Designing a nanobody against a tetratricopeptide repeat protein

Our target is a tetratricopeptide repeat-containing protein from unclassified Candidatus Kentron, or possibly one domain of it.

Here is the target: MTIITVMSLAIITVTLSDQETANKKSLLMRLNELGSSALARGRLEIAEDYHQRALIIGKELDDEREIALSLINLGLVANFREELDKAEEYYQRAFAISERLEYKKGMARSLFGFGLLSLDRKDPASARNYWQR

And here is the starting nanobody, numbered sequentially along the chain: QVQLVESGGGLVQPGGSLRLSCAASGSFIAILYAGWYRQAPGEQRESVASMAGRGGTDYADSVKGRFTISRDNAKNTVALQMNSLKPEDTAVYYCHAFILSVDDMDDYWGQGTQVTVSS

Predicted starting complex, target first:
């Protein structure tokens, strides 16, 4: 096997791996879009399924920003299902990731989720504090 | 751009009724929270009624039993039915909503609609 042949196989392998990663990222984004649409229609179990599948792909890609966003989306679904402790756990996990990465979008969306949670717990003072951000 | 537009305010006698409506327009996926606030001259803006997601409603003690918040997802509107109105209900009423868009999650306020309850 020549050096040129080895280099060609290595280039092909990298190209195929990059394409698989791009395909997974596209599917992740579409799953989150479908989940948000299902949430808007009140189909809460379907919304959860789509966002859980997106979370799994985010973990496969080790894409911590997408993991945080998927967790926030799961928190919103849990909020609407009135599973308030579960929603809080999702938002806390997303905030921790976002804070470590200095990912302002993830931090802001997590704080928005905490605000919604405070309203559902009938604590508007806490909600106002989160939304002051 | 999302916009909230209130309607239904006006002048009414004590004991009367009004129905406020808040229409959300623009490109968005969902209304995550909606509520009504009011502000009388010289006073702080206060929450009147709210409705989260699928969830509960919450009302200020001063309006319980008289006001009802409702939502029409098909028309993207949130309404406040106000019955047994009193002079102390006189205020500018504002719609407030938290909205999920494709690109953003944010809150929005309407411009306000005047409700006057006068003898």
């Amino acid at each position: 096997m020549t050096i040129i042949t080895v280099m060609s196989l290595a280039i092909i392998t990298v190209t195929l791996s990059d394409q698989e990663t791009a395909n997974k990222k596209s599917l992740l984004m579409r799953l989150n879009e479908l989940g948000s649409s299902a949430l808007a229609r009140g189909r809460l179990e379907i919304a959860e399924d789509y966002h859980q599948r997106a979370l799994i792909i985010g973990k496969e890609l080790d894409d911590e920003r997408e993991i945080a966003l998927s967790l926030i989306n799961l928190g919103l679904v849990a909020n609407f299902r009135e599973e308030l402790d579960k929603a809080e756990e999702y938002y806390q996990r997303a905030f921790a990731i976002s804070e470590r990465l200095e990912y302002k979008k993830g931090m802001a969306r997590s704080l928005f989720g905490f605000g919604l949670l405070s309203l559902d717990r009938k604590d508007p003072a806490s909600a106002r504090n989160y939304w002051q951000r | 751009q999302v916009q909230l537009v209130e309607s239904g305010g006006g002048l009414v006698q004590p004991g009367g009724s009004l129905r406020l409506s808040c229409a959300a327009s623009g490109s968005f996926i969902a209304i995550l929270y909606a509520g009504w606030y009011r502000q009388a001259p010289g006073e702080q803006r206060e929450s009147v009624a709210s409705m989260a997601g699928r969830g509960g409603t919450d009302y200020a003690d001063s309006v319980k039993g008289r006001f009802t918040i409702s939502r029409d997802n098909a028309k993207n509107t949130v309404a406040l039915q106000m019955n047994s109105l009193k002079p102390e209900d006189t205020a500018v009423y504002y719609c407030h909503a938290f909205i999920l868009s494709v690109d953003d999650m944010d809150d929005y306020w309407g411009q306000g609609t005047q409700v006057t309850v006068s003898s």

Every structure here is a computed model, and every binding outcome is a prediction drawn from those models, not a measurement.

We begin with three mutations in the binder, R54K, F98D and M105R, and predicted binding is weaker. In the parent sequence, meaning the best design so far, R54 rests against target L44 and F80, F98 against target F112 and W131, and M105 against target R109 and F112. The variant cannot be placed reliably on the target. Perhaps these particular charged side chains fit poorly around F112, but we cannot separate their effects.

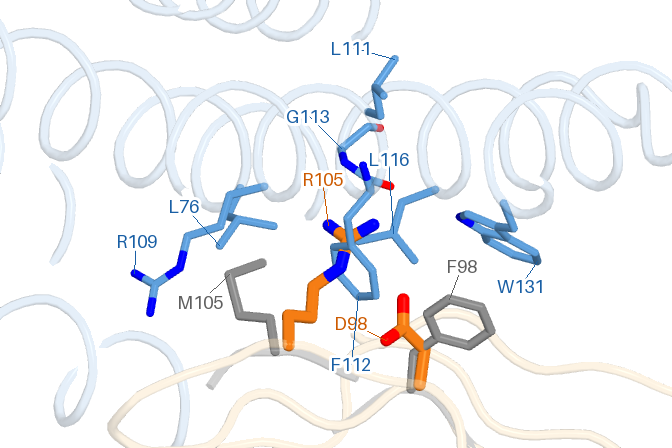
M105R and F98D, laid onto the parent pose near target R109, F112 and W131, with old side chains gray, new ones orange and target residues blue. These views use one predicted model apiece and draw its polar contacts as dashes; some don't hold up in repeat predictions, and the text doesn't count them.

Back at the starting sequence, we pair L32D with R54K. This also weakens predicted binding, and the model finds no dependable pose. Binder L32, in CDR1, sits among target F80, F112 and L116. Burying an aspartate among those nonpolar groups would probably be costly, although R54K may contribute too.

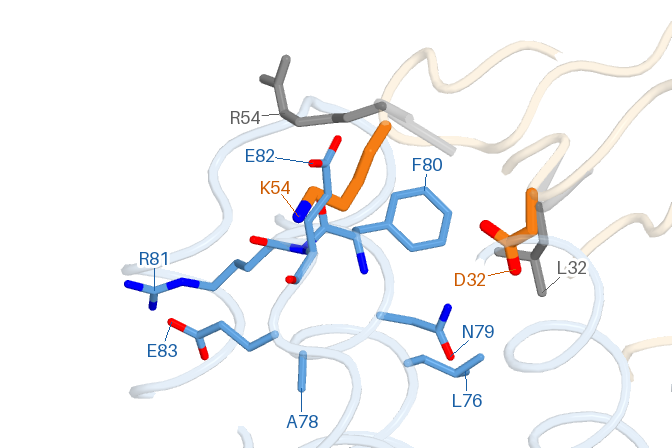
R54K and L32D, laid onto the parent pose near target L76, F80 and E82.

The next step combines Y33F, G56S and F98L, and predicted binding comes out weaker. Binder Y33, which touches target L119, loses its hydroxyl. Position 98 loses its ring beside target F112 and W131, and G56, which has no steady contact, gains a side chain. With the new pose uncertain, the contacts do not tell us which change matters.

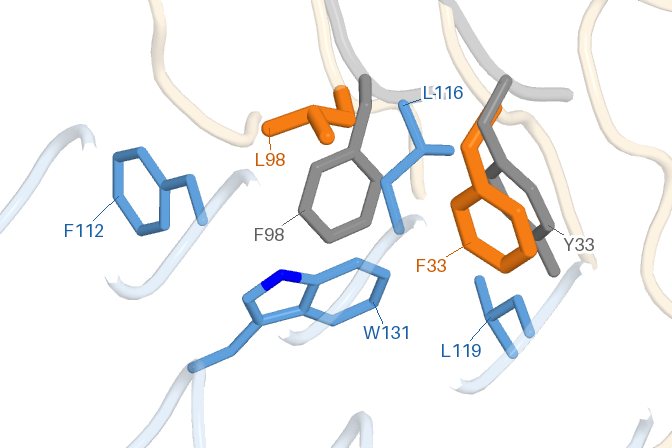
Y33F and F98L with target F112, L116, L119 and W131.

Now take Y33W with G55N. The prediction is weaker binding, again without a trustworthy pose. Tryptophan adds bulk beside target L119, while asparagine replaces a CDR2 glycine that only grazes target E82. The loop may need glycine's backbone freedom, but this pair cannot establish that.

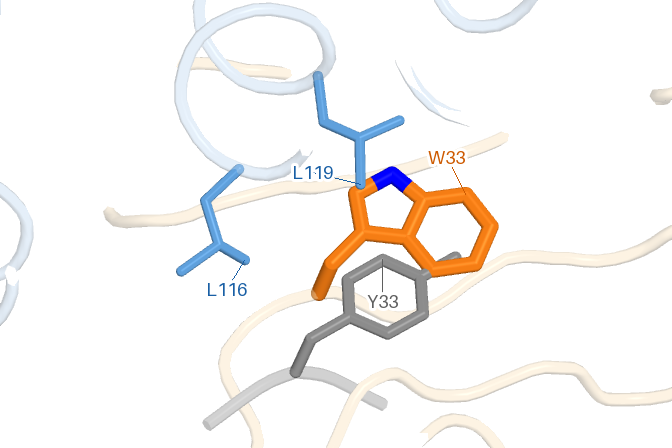
Y33W beside target L116 and L119.

D104S, on its own, leaves predicted binding about the same. Aspartate and serine both just brush target R109, so in this pose the negative charge seems to contribute little. We keep the starting sequence.

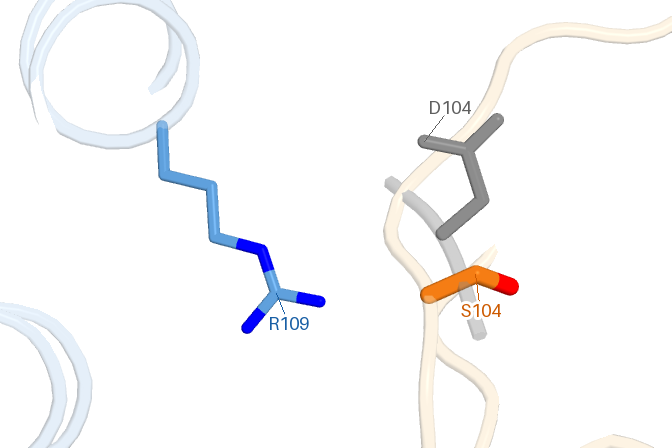
D104S beside target R109.

With L32F alone, predicted binding is weaker, and the binder has no convincing placement. Phenylalanine is hydrophobic, like the leucine lying against target F80, F112 and L116, but it is larger and more rigid. The likely lesson is that this patch selects for shape as well as nonpolar character.

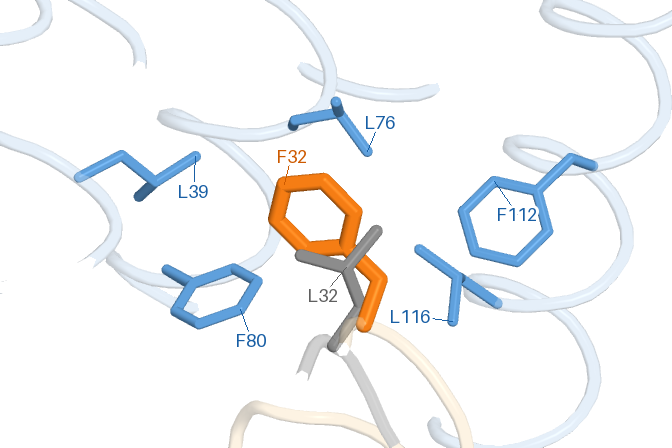
L32F among target L39, L76, F80, F112 and L116.

Next come I29M and M105L, with essentially no change in predicted binding. M29 keeps isoleucine's contact with target S36 and adds S37. L105 still lies against target R109 and F112, and adds a backbone hydrogen bond to R109. The pose shifts, bringing binder Y33 onto target F112, and binder R54 against target E82 and into a salt bridge with D120. Extra contacts, then, need not mean a gain, and the parent sequence stays.

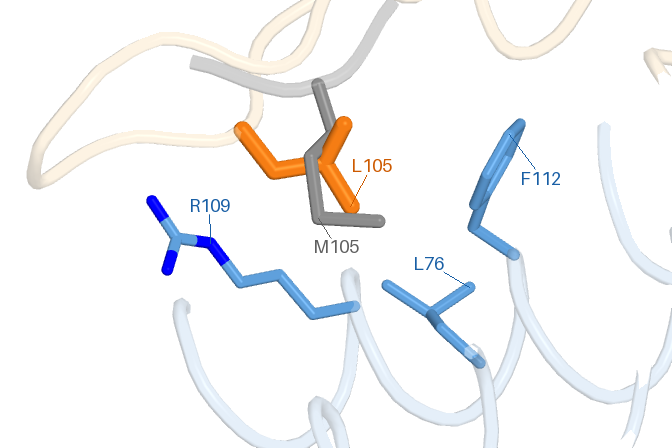
M105L with target L76, R109 and F112.

We turn to A30L and V102P, and predicted binding is stronger. Where alanine reaches only target A40, leucine also reaches L39 and F80, plausibly filling out a hydrophobic patch. P102 skims target N32, E33, S36 and S37, where valine has no lasting contact, and it may stiffen CDR3. As the binder resettles, its F28 meets target R41, Y33 meets F112 and A52 meets L119, while I29 leaves S36. Either mutation could be responsible, and both enter the parent sequence.

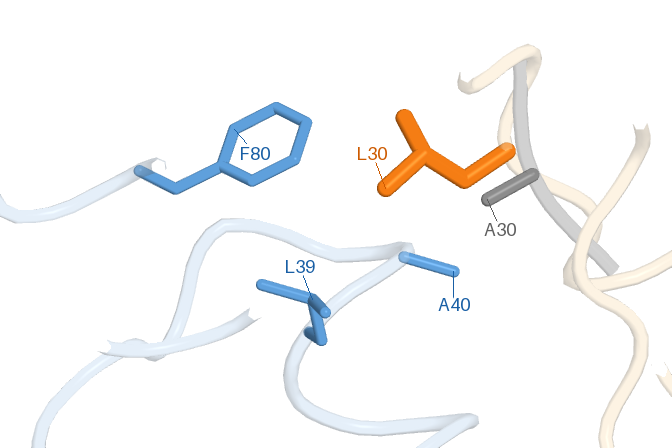
A30L with target L39, A40 and F80.

On that background, I29L, D58Y and L100F make predicted binding far weaker. In the parent sequence, D58 lies against target P124 and forms a salt bridge with R128, which tyrosine cannot reproduce. Binder L100 rests on target S36 and L39, where a ring may fit poorly, and I29 hardly reaches target A40. These are only clues, since the variant's pose is unresolved.

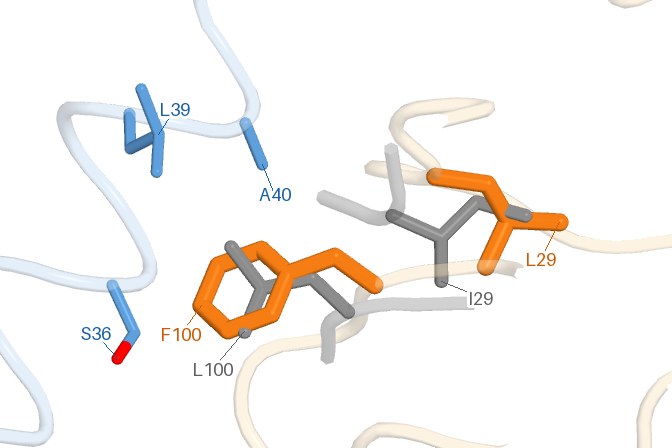
L100F and I29L near target S36, L39 and A40.

Now we try G56I and D103K. Predicted binding strengthens, and both are carried forward. Isoleucine settles against target L119, which glycine only grazes. Position 103 touches target E33 before and after, but lysine puts a positive charge by that glutamate in place of a negative one. That may relieve repulsion, though no salt bridge appears. Elsewhere, binder F28 picks up target S37, while A52 loses its packing with target L119, and D58 with P124.

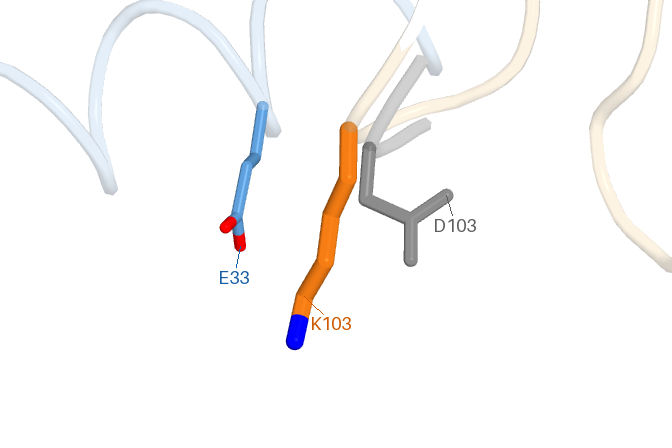
D103K beside target E33.

The following step brings L30Q, D58N and K103L, and the result is far weaker predicted binding. Polar Q30 keeps target A40 but loses F80. Neutral N58 gives up the salt bridge to target R128 for glancing contacts with L119 and K122. L103 still touches target E33, but without a complementary charge. Binder Y33 also trades target F112 for L119, F98 gains W131, and F28 and I56 lose S37 and L119, respectively. Lost packing and lost charge pairing probably both count, and we keep none of these mutations.

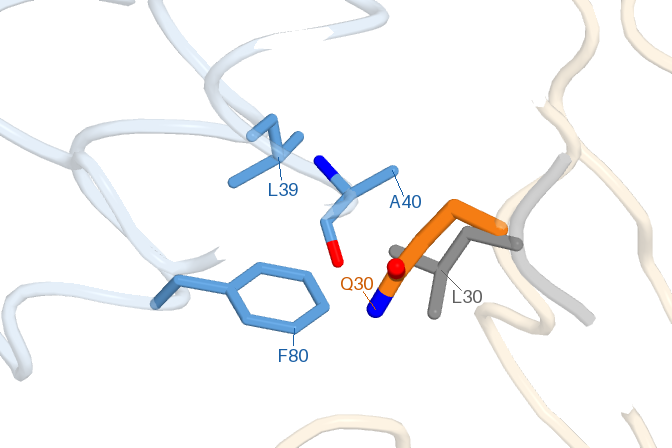
L30Q with target L39, A40 and F80.

Consider F28D, R54S and I56G, which restores the original glycine. Together they give stronger predicted binding and become the parent sequence. D28 keeps target S37 and turns a packing contact with R41 into a salt bridge. S54 gives up arginine's salt bridges to target E82 and D120, instead touching F80 and hydrogen bonding to D120. G56 exchanges packing on target L119 for a backbone hydrogen bond, also to D120. Binder Y33 and D58 regain target L119 and P124, while L100 loses L39. Small residues may let CDR2 sit closer to D120, though the new charge pair could equally explain the gain.

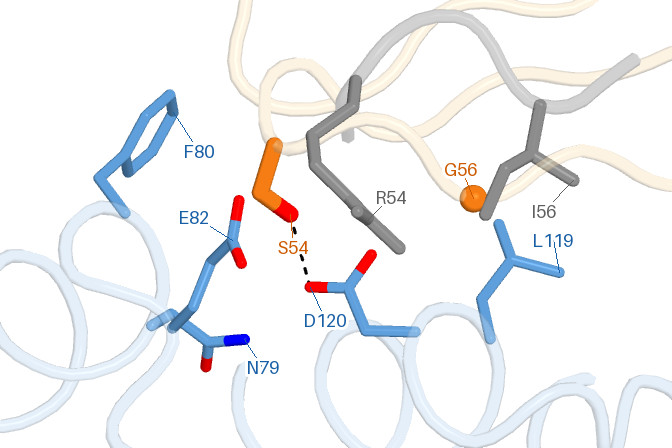
R54S and I56G near target F80, E82, L119 and D120.

Then comes F98R by itself. Predicted binding is stronger, so we keep it. Both side chains lie against target F112, and the contacts do not explain the difference. Arginine can interact favorably with an aromatic ring through its positive charge, but that is only a possibility here.

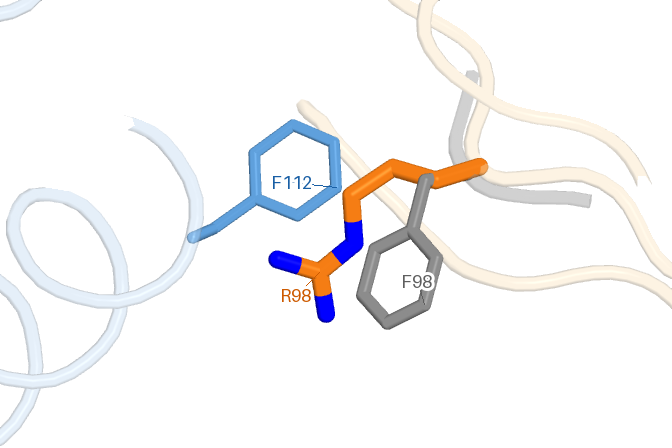
F98R beside target F112.

With D28T, L30K and M51L, predicted binding becomes far weaker, and no reliable complex emerges. Threonine cannot maintain the salt bridge to target R41, and lysine brings a charge to the nonpolar patch of target L39, A40 and F80. Both seem likely costs. Binder M51 scarcely touches target L119, although changing it could affect the shape of CDR2.

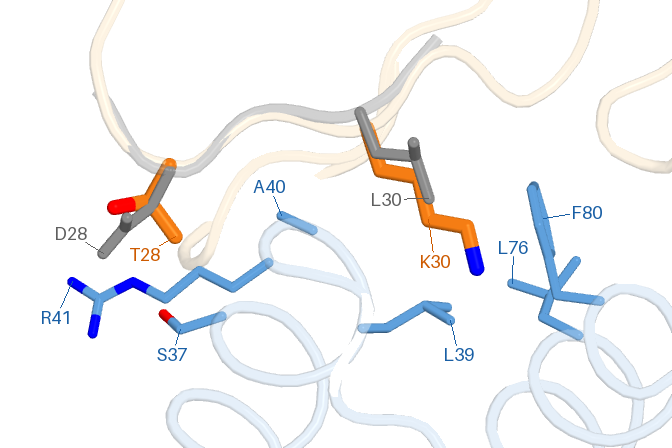
L30K and D28T, laid onto the parent pose near target L39, A40, R41 and F80.

Y33W with K103Y makes little difference to predicted binding, so the parent sequence stands. W33 keeps target F112 and W131 and swaps L119 for L116. Y103 stays against target E33, which binder P102 now contacts too. Tryptophan is tolerated in this setting, so its earlier setback may reflect G55N or the different background.

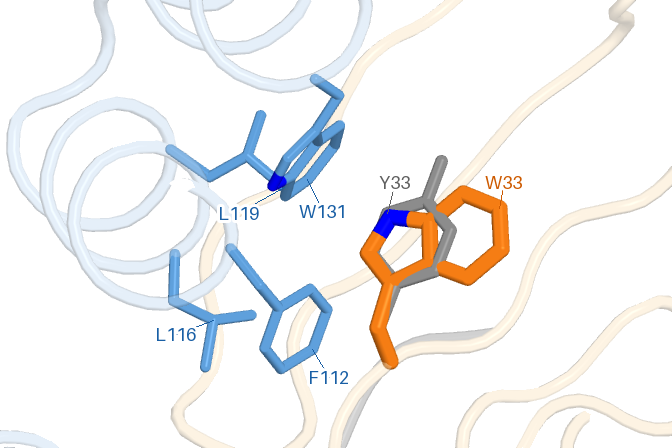
Y33W among target F112, L116, L119 and W131.

The best design overall carries F28D, A30L, R54S, F98R, V102P and D103K. Its interface is modeled with confidence, and its predicted binding is far stronger than that of the starting nanobody.

Here is its sequence: QVQLVESGGGLVQPGGSLRLSCAASGSDILILYAGWYRQAPGEQRESVASMAGSGGTDYADSVKGRFTISRDNAKNTVALQMNSLKPEDTAVYYCHARILSPKDMDDYWGQGTQVTVSS

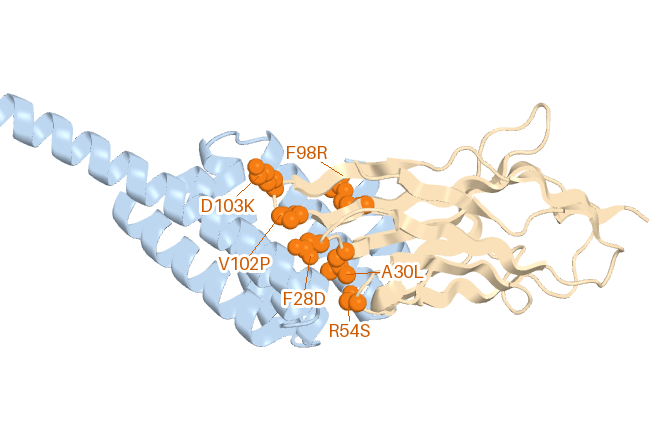
The whole final complex, with the target pale blue, the binder pale orange and side chains that differ from the start as orange spheres.

So what does this target want? The predictions favor a hydrophobic center, with binder L30 against target L39, A40 and F80, L32 against F80 and F112, and a large aromatic at 33 against F112 and W131. Beside target F112, they prefer arginine to phenylalanine at binder position 98, the only gain traced to a single mutation, and appear to accept methionine or leucine at 105.

Around that center, they favor complementary polar groups: binder aspartates at 28 and 58 for target R41 and R128, and small residues at 54 and 56 that hydrogen bond to target D120. Binder D104 also pairs with target R109 in the final model, while lysine or tyrosine at 103 seems acceptable beside target E33.

They disfavor phenylalanine at binder position 32. With less certainty, because those mutations come in groups, they also argue against aspartate at 32, a polar or charged side chain at 30, and giving up the acidic residues at 28 and 58.